Q: An aspartate sits in a loop just before an exposed strand of the target, a histidine phosphatase family protein from Bacillaceae.

The target's sequence is: METYIYMIRHCESPKEGGSEKSRGLTRKGKTDASKLTKLLIDADIEVFISSPYTRAILSIEELANKIGKDILIYENFKECKFSQEDKVIPNEQVYPLVERMFLNHDYAILGGETYKQCMDRAIFELERVLSNFKGKKVAISTHGFVMTLMISFFIKNIGFDFLVETSKPDVYLLKFNGVKLTEFNRIRREV

The starting minibinder, 63 residues long, is: MSEELIERAMRSLGADSPEELFERLAAFERDGRRIRSSPDITAAERRAVFRRLRREYGARRRR

Backbone model:
């Protein structure tokens, strides 16, 4: 009996100001959250899990509410901590950092996580999800870097280029037999 | 009332039985997990369900 993981990168969030943990969605992000709801409403998702970060929760909140599901908050699915400060980092600064982290899995700036640390906590939690929700259809709302790491654990050649090509939001369906990945598909909306 | 509330809690957390629901809620308590409630059940109602199920299933030995 297969477990379905709908792995979701959160919708667009403001790129400046505020707290990394508490920043919400832009106007476009909110519109896209409604489109995400329409995309997934018929997928029969049974369990909703989210990063503790507000933008991840808001991205699936409409869907979860419409079908009467609680959202379980799992700390280990938060985005990689890139530095000591809880600030929003502009793309021109974060992408070179992330690229270096893909090249050296032990690299981090002071106060940040390494690739390996972020992957280890995320995979630890994902394996617990697969065990605790065996045979269920589960949505996990999370973030670009940590999502890429989780996918890369199971699929060769997933790295920086994959992260650059994902969108906000994005949805990937991973099917598991136990902890073994058996299928991987991007769920696309037609434009 | 009480059975209807258990059914709502089961649905909200994707559990297929009251025993599965209890085991899931017990695990959440042990792990300190937060739950953002849907409109169909309040946190207080979920706690009431857990207390009821603990009386029924919590006294049983686990191997």
């Amino acid at each position: 009996m297969e477990t379905y993981i709908y792995m979701i990168r959160h919708c667009e969030s403001p790129k400046e100001g505020g707290s990394e943990k508490s920043r919400g969605l832009t106007r476009k992000g909110k519109t896209d959250a409604s489109k995400l709801t329409k995309l997934l409403i018929d997928a029969d998702i049974e369990v909703f899990i989210s990063s503790p970060y507000t933008r991840a929760i808001l991205s699936i909140e409409e869907l979860a509410n419409k079908i009467g599901k609680d959202i379980l908050i799992y700390e280990n699915f938060k985005e990689c901590k890139f530095s000591q400060e809880d600030k929003v980092i502009p793309n021109e600064q974060v992408y070179p950092l992330v690229e270096r982290m893909f090249l050296n899995h032990d690299y981090a700036i002071l106060g940040g996580e390494t690739y390996k640390q972020c992957m280890d906590r995320a995979i630890f939690e994902l394996e617990r999800v697969l065990s605790n929700f065996k045979g269920k259809k589960v949505a996990i709302s999370t973030h670009g870097f940590v999502m890429t790491l989780m996918i890369s654990f199971f699929i060769k050649n997933i790295g920086f280029d994959f992260l650059v090509e994902t969108s906000k939001p994005d949805v990937y369906l991973l099917k598991f037999n136990g902890v073994k990945l058996t299928e991987f598909n991007r769920i696309r909306r037609e434009v | 009332m009480s059975e209807e509330l258990i059914e709502r809690a089961m649905r909200s957390l994707g559990a297929d039985s009251p025993e599965e629901l209890f085991e899931r809620l017990a695990a959440f308590e042990r792990d300190g997990r937060r739950i953002r409630s849907s409109p169909d059940i309040t946190a207080a109602e979920r706690r009431a369900v857990f207390r009821r199920l603990r009386r029924e299933y919590g006294a049983r030995r686990r191997r």

How do they meet?

A: Every structure and outcome here is computed, with no experimental check. That aspartate, the target's Asp70, touches several binder residues. Next to it, a short binder strand pairs with the backbone of target Ile71 and Ile73.

Q: What does R36Y do in that binder strand?

A: It is predicted to diminish binding sharply. Tyrosine keeps the backbone pairing and the packing against target Ile57 and Ile71, but arginine's salt bridge to target Glu61 becomes a neutral side chain's hydrogen bond. The charge probably matters.

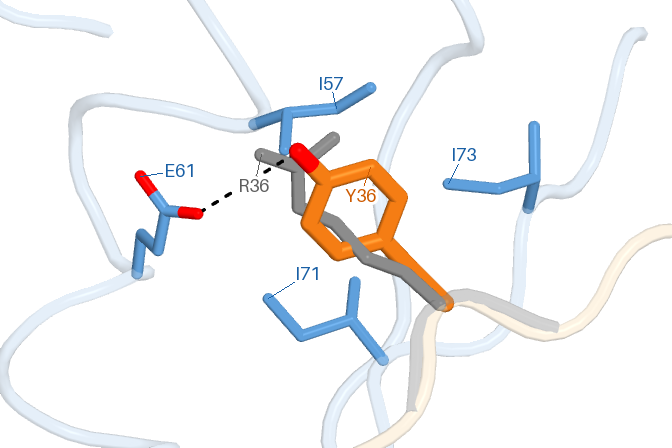
R36Y beside target Ile57, Glu61, Ile71 and Ile73, with the old side chain gray, the new one orange and target residues blue. In every panel, a dashed line is a polar contact in that particular model; some don't hold up in repeat predictions, and the text doesn't count them.

Q: And S38V, in the following loop?

A: The modelled interaction gets much weaker. Serine lies against target Gly68 and Lys69, whereas valine meets Ala64 and Asn65. Binder Glu20 also loses its salt bridge to target Lys136, so the branched side chain may nudge the binder out of place.

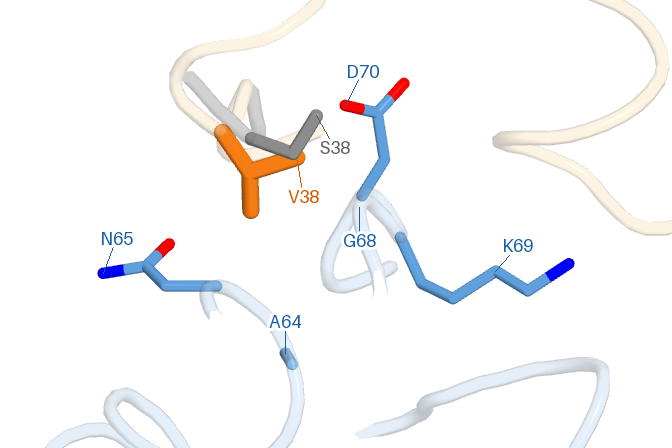
S38V with target Ala64, Asn65, Gly68, Lys69 and Asp70.

Q: What about R33A, I41L and R46M together?

A: Binding is far less likely, by the model, which finds no reliable pose. Originally, binder Arg33 touches target Tyr74 and pairs with Glu125, while binder Ile41 grazes target Asp70 and binder Arg46 forms a salt bridge with it. Removing both charges may hurt, but this step isolates no mutation.

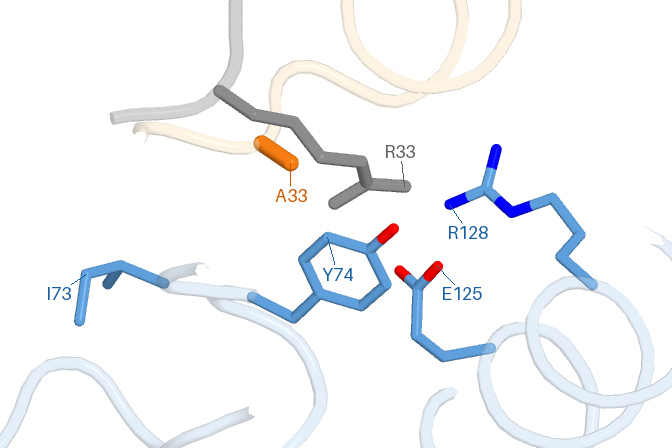
R33A near target Tyr74, Glu125 and Arg128.

Q: How does S12A fare, in the first helix?

A: Predicted binding is about the same, and the start remains the running best. Alanine gives up the hydroxyl's hydrogen bond to target Asp70 but keeps the bond between their backbones, so the hydroxyl seems dispensable.

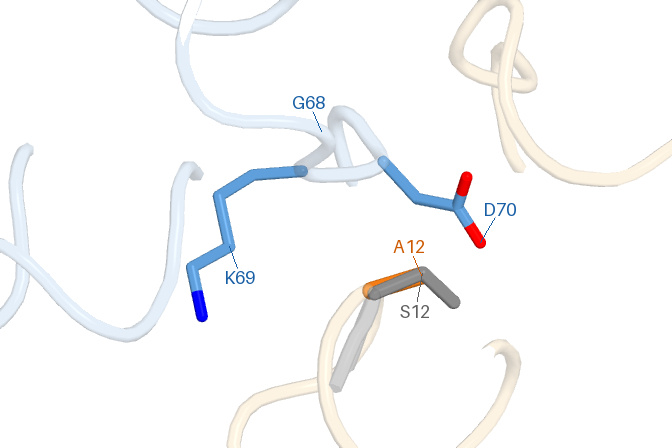
S12A beside target Gly68, Lys69 and Asp70.

Q: And R46Y, in the third helix?

A: It is predicted to bind far worse. Tyrosine cannot replace arginine's salt bridge to target Asp70, and the binder's placement becomes uncertain. That suggests the charge pair anchors it.

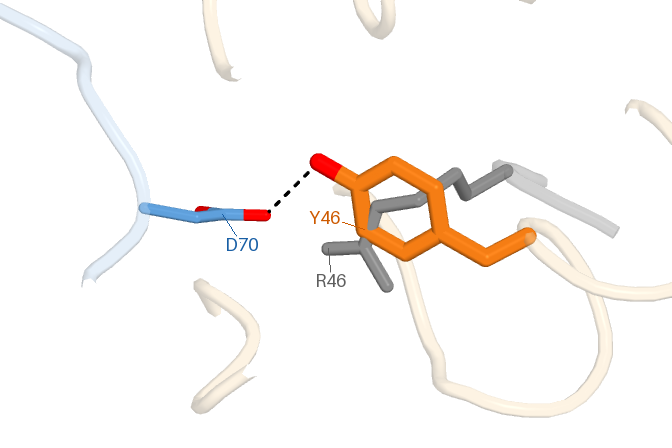
R46Y with target Asp70.

Q: What happens with L13V, F28I and R46Q?

A: The modelled interaction weakens greatly, leaving no dependable pose. Binder Leu13 normally rests on target Asp70, and binder Phe28 on target Leu72. Losing Arg46 could be enough, though the two beta-branched replacements may also suit their helices poorly.

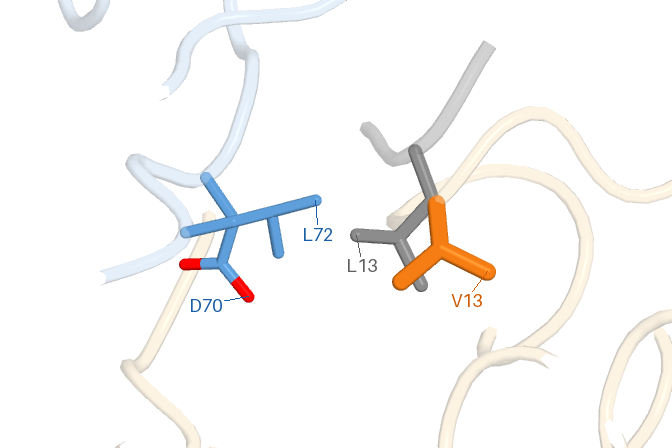
L13V near target Asp70 and Leu72.

Q: What about S37L, just past the strand?

A: By the model, it is much less likely to bind. Serine only brushes target Asp70, and the leucine variant cannot be placed reliably, so the contacts don't explain this. Perhaps the loop lacks room.

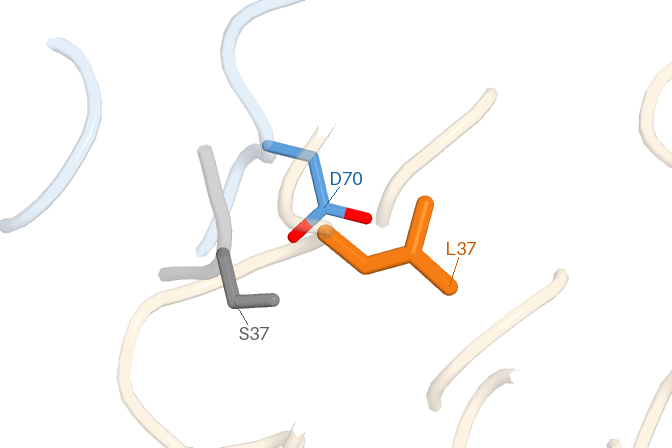
S37L laid onto the earlier design's pose, beside target Asp70.

Q: And F28L, D31Q and R33W as one step?

A: They are predicted to diminish binding severely, with no trustworthy pose. Together they shrink the side chain on target Leu72 and remove two salt bridges, binder Asp31 to target Arg128 and binder Arg33 to target Glu125. Their separate costs are unknown.

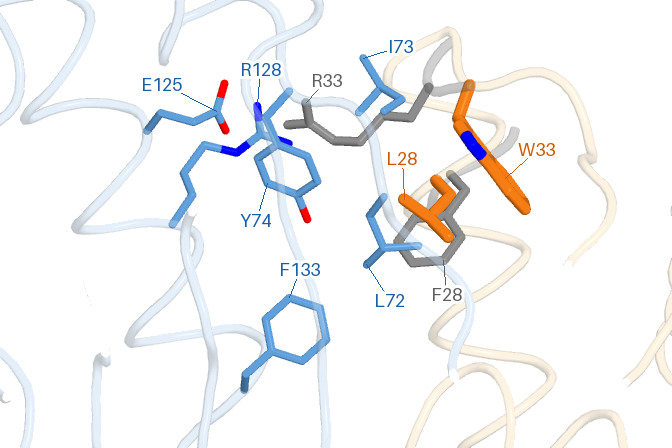
R33W and F28L laid onto the earlier design's pose, near target Leu72, Tyr74, Glu125, Arg128 and Phe133.

Q: What does R11Y do, in the first helix?

A: It is predicted to boost binding, and is carried forward in the running best. Arginine offers only a hydrogen bond from its backbone to target Lys69. Tyrosine keeps that, lies against target Gly68 and Lys69, and hydrogen-bonds to the backbone of Ile67. A flat ring with a polar tip probably suits this exposed loop backbone.

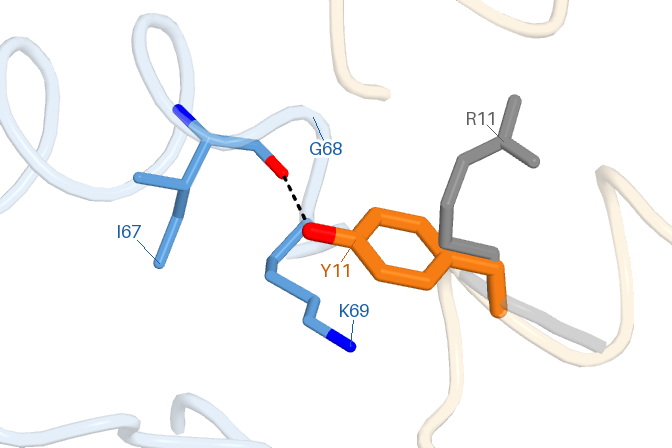
R11Y beside target Ile67, Gly68 and Lys69.

Q: On that design, what about R33V, in the loop before the strand?

A: The modelled interaction gets far weaker. Arginine's contacts with target Tyr74 and Glu125 disappear and the binder shifts, leaving valine just skimming target Thr54 and Ile57. Binder Gly14 and Asp16 also let go of target Lys136. Arg33 seems to hold this design in position.

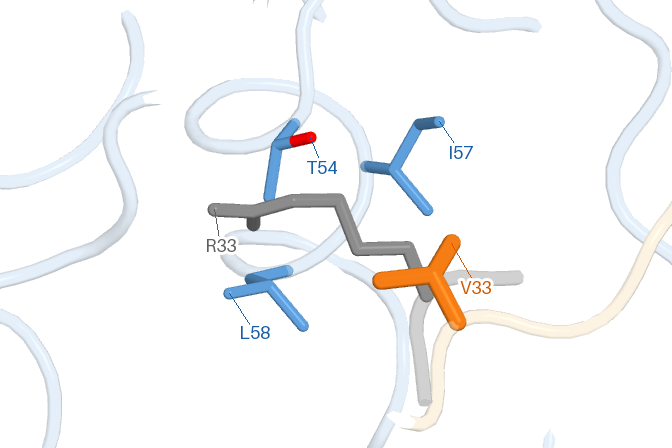
R33V near target Thr54, Ile57 and Leu58, with the old binder laid onto the new pose.

Q: How does R36N compare with the running best?

A: It is predicted to bind much worse. Asparagine preserves the strand pairing and touches target Ile71 and Ile73, but loses Ile57 and the Glu61 salt bridge. It probably lacks both reach and charge.

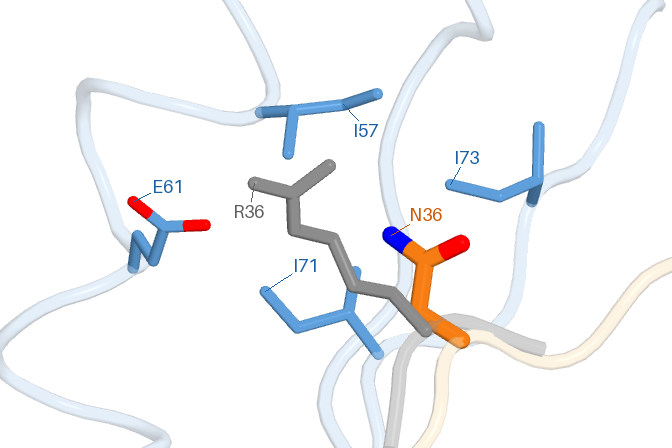
R36N with target Ile57, Glu61, Ile71 and Ile73.

Q: And R36F?

A: Binding becomes far less likely, by the model, and no clear pose emerges. Phenylalanine offers target Glu61 neither a charge nor a hydrogen bond, suggesting that hydrophobic bulk cannot stand in for arginine.

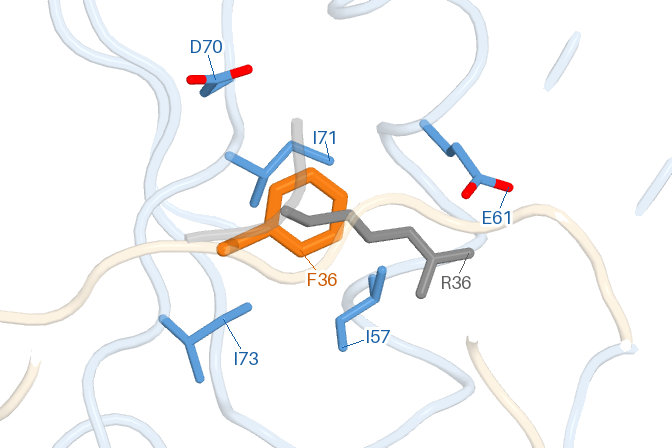
R36F among target Ile57, Glu61, Ile71 and Ile73.

Q: What comes of combining R24L, R33V and R34E?

A: The modelled interaction gets stronger, and all three join Tyr11 in the running best. In the second helix, Leu24 trades arginine's hydrogen bond to the backbone of target Asn132 for packing on that residue, and still touches Phe133. Binder Val33 loses the Glu125 salt bridge but covers target Leu72 and Tyr74, with no positive charge beside target Arg128. Binder Glu34 keeps the strand pairing with target Ile73, and binder Phe28 now also reaches target Phe133.

A more continuous hydrophobic patch may explain the gain. Since R33V alone does badly, its effect evidently depends on one or both companions.

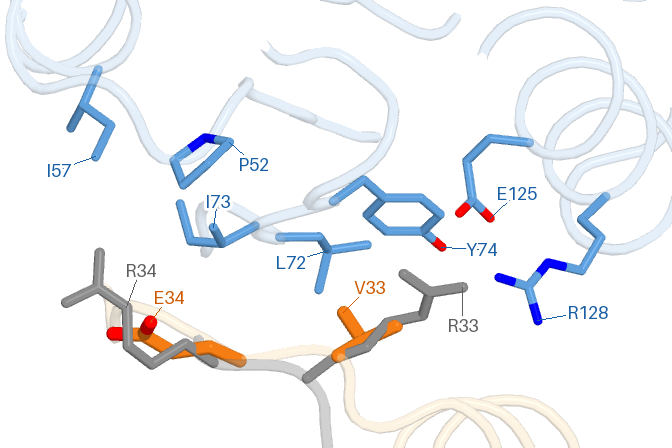
R33V and R34E near target Leu72, Ile73, Tyr74, Glu125 and Arg128.

Q: From there, what about R36K, S38Q and R46N?

A: This step is predicted to diminish binding greatly, and the pose is unresolved. Lysine keeps a charge for target Glu61 but is shorter, glutamine adds bulk by target Gly68 and Lys69, and asparagine removes the salt bridge to target Asp70. Any of them could contribute.

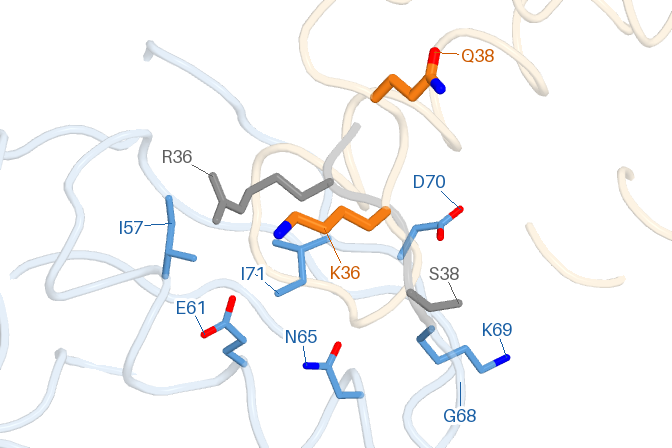
R36K and S38Q laid onto the earlier design's pose, near target Glu61, Asn65, Gly68, Lys69 and Asp70.

Q: And E20R, F28R and I35Y?

A: That variant is predicted to bind far worse, without a settled pose. Arg20 replaces the acid paired with target Lys136, Arg28 brings charge to the position covering target Leu72 and Phe133, and Tyr35 enlarges a strand residue lying against target Asp70 and Leu72. Repulsion, buried charge and crowding are all plausible.

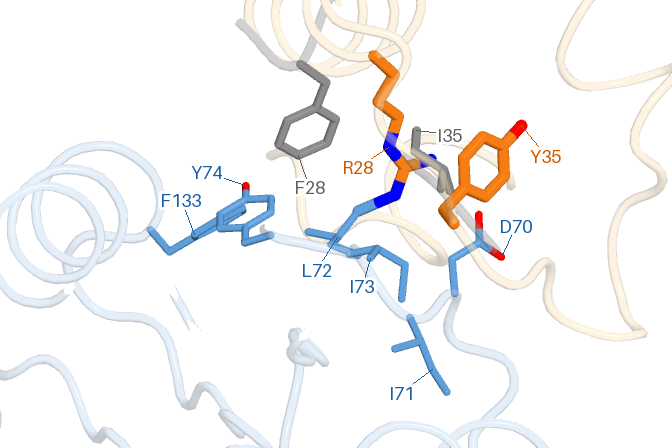
I35Y and F28R near target Asp70, Leu72, Tyr74 and Phe133.

Q: Which design is best overall?

A: The one carrying R11Y, R24L, R33V and R34E, which has a confidently modelled interface and is predicted to bind far better than the start.

Its sequence is: MSEELIERAMYSLGADSPEELFELLAAFERDGVEIRSSPDITAAERRAVFRRLRREYGARRRR

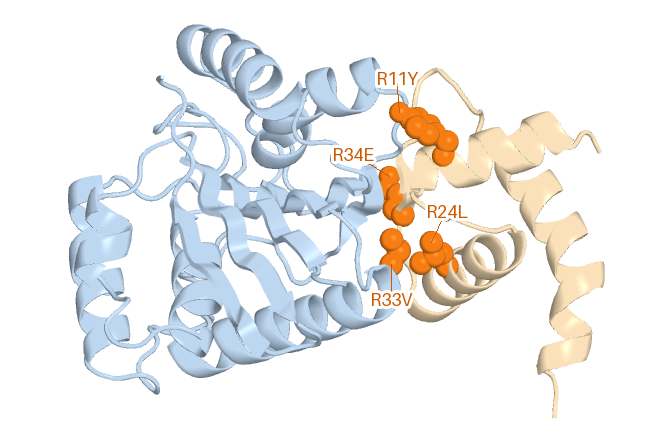
The final complex, with the target pale blue, the binder pale orange and the side chains changed by R11Y, R24L, R33V and R34E as orange spheres.

Q: So what does this target want from a binder?

A: The predictions favor a strand whose positions 34 and 36 pair with target Ile73 and Ile71, supported by two arginines: Arg36 for target Glu61 and Arg46 for target Asp70. They favor Tyr11 against the target loop around Gly68, and hydrophobic Leu24, Phe28, Val33 and Ile35 over target Leu72, Tyr74 and Phe133, with acidic side chains nearby for target Arg128 and Lys136. Binder position 12 accepts serine or alanine.

They disfavor replacing either of those arginines, putting larger hydrophobic residues in place of binder Ser37 or Ser38, and introducing Val33 without its accompanying mutations.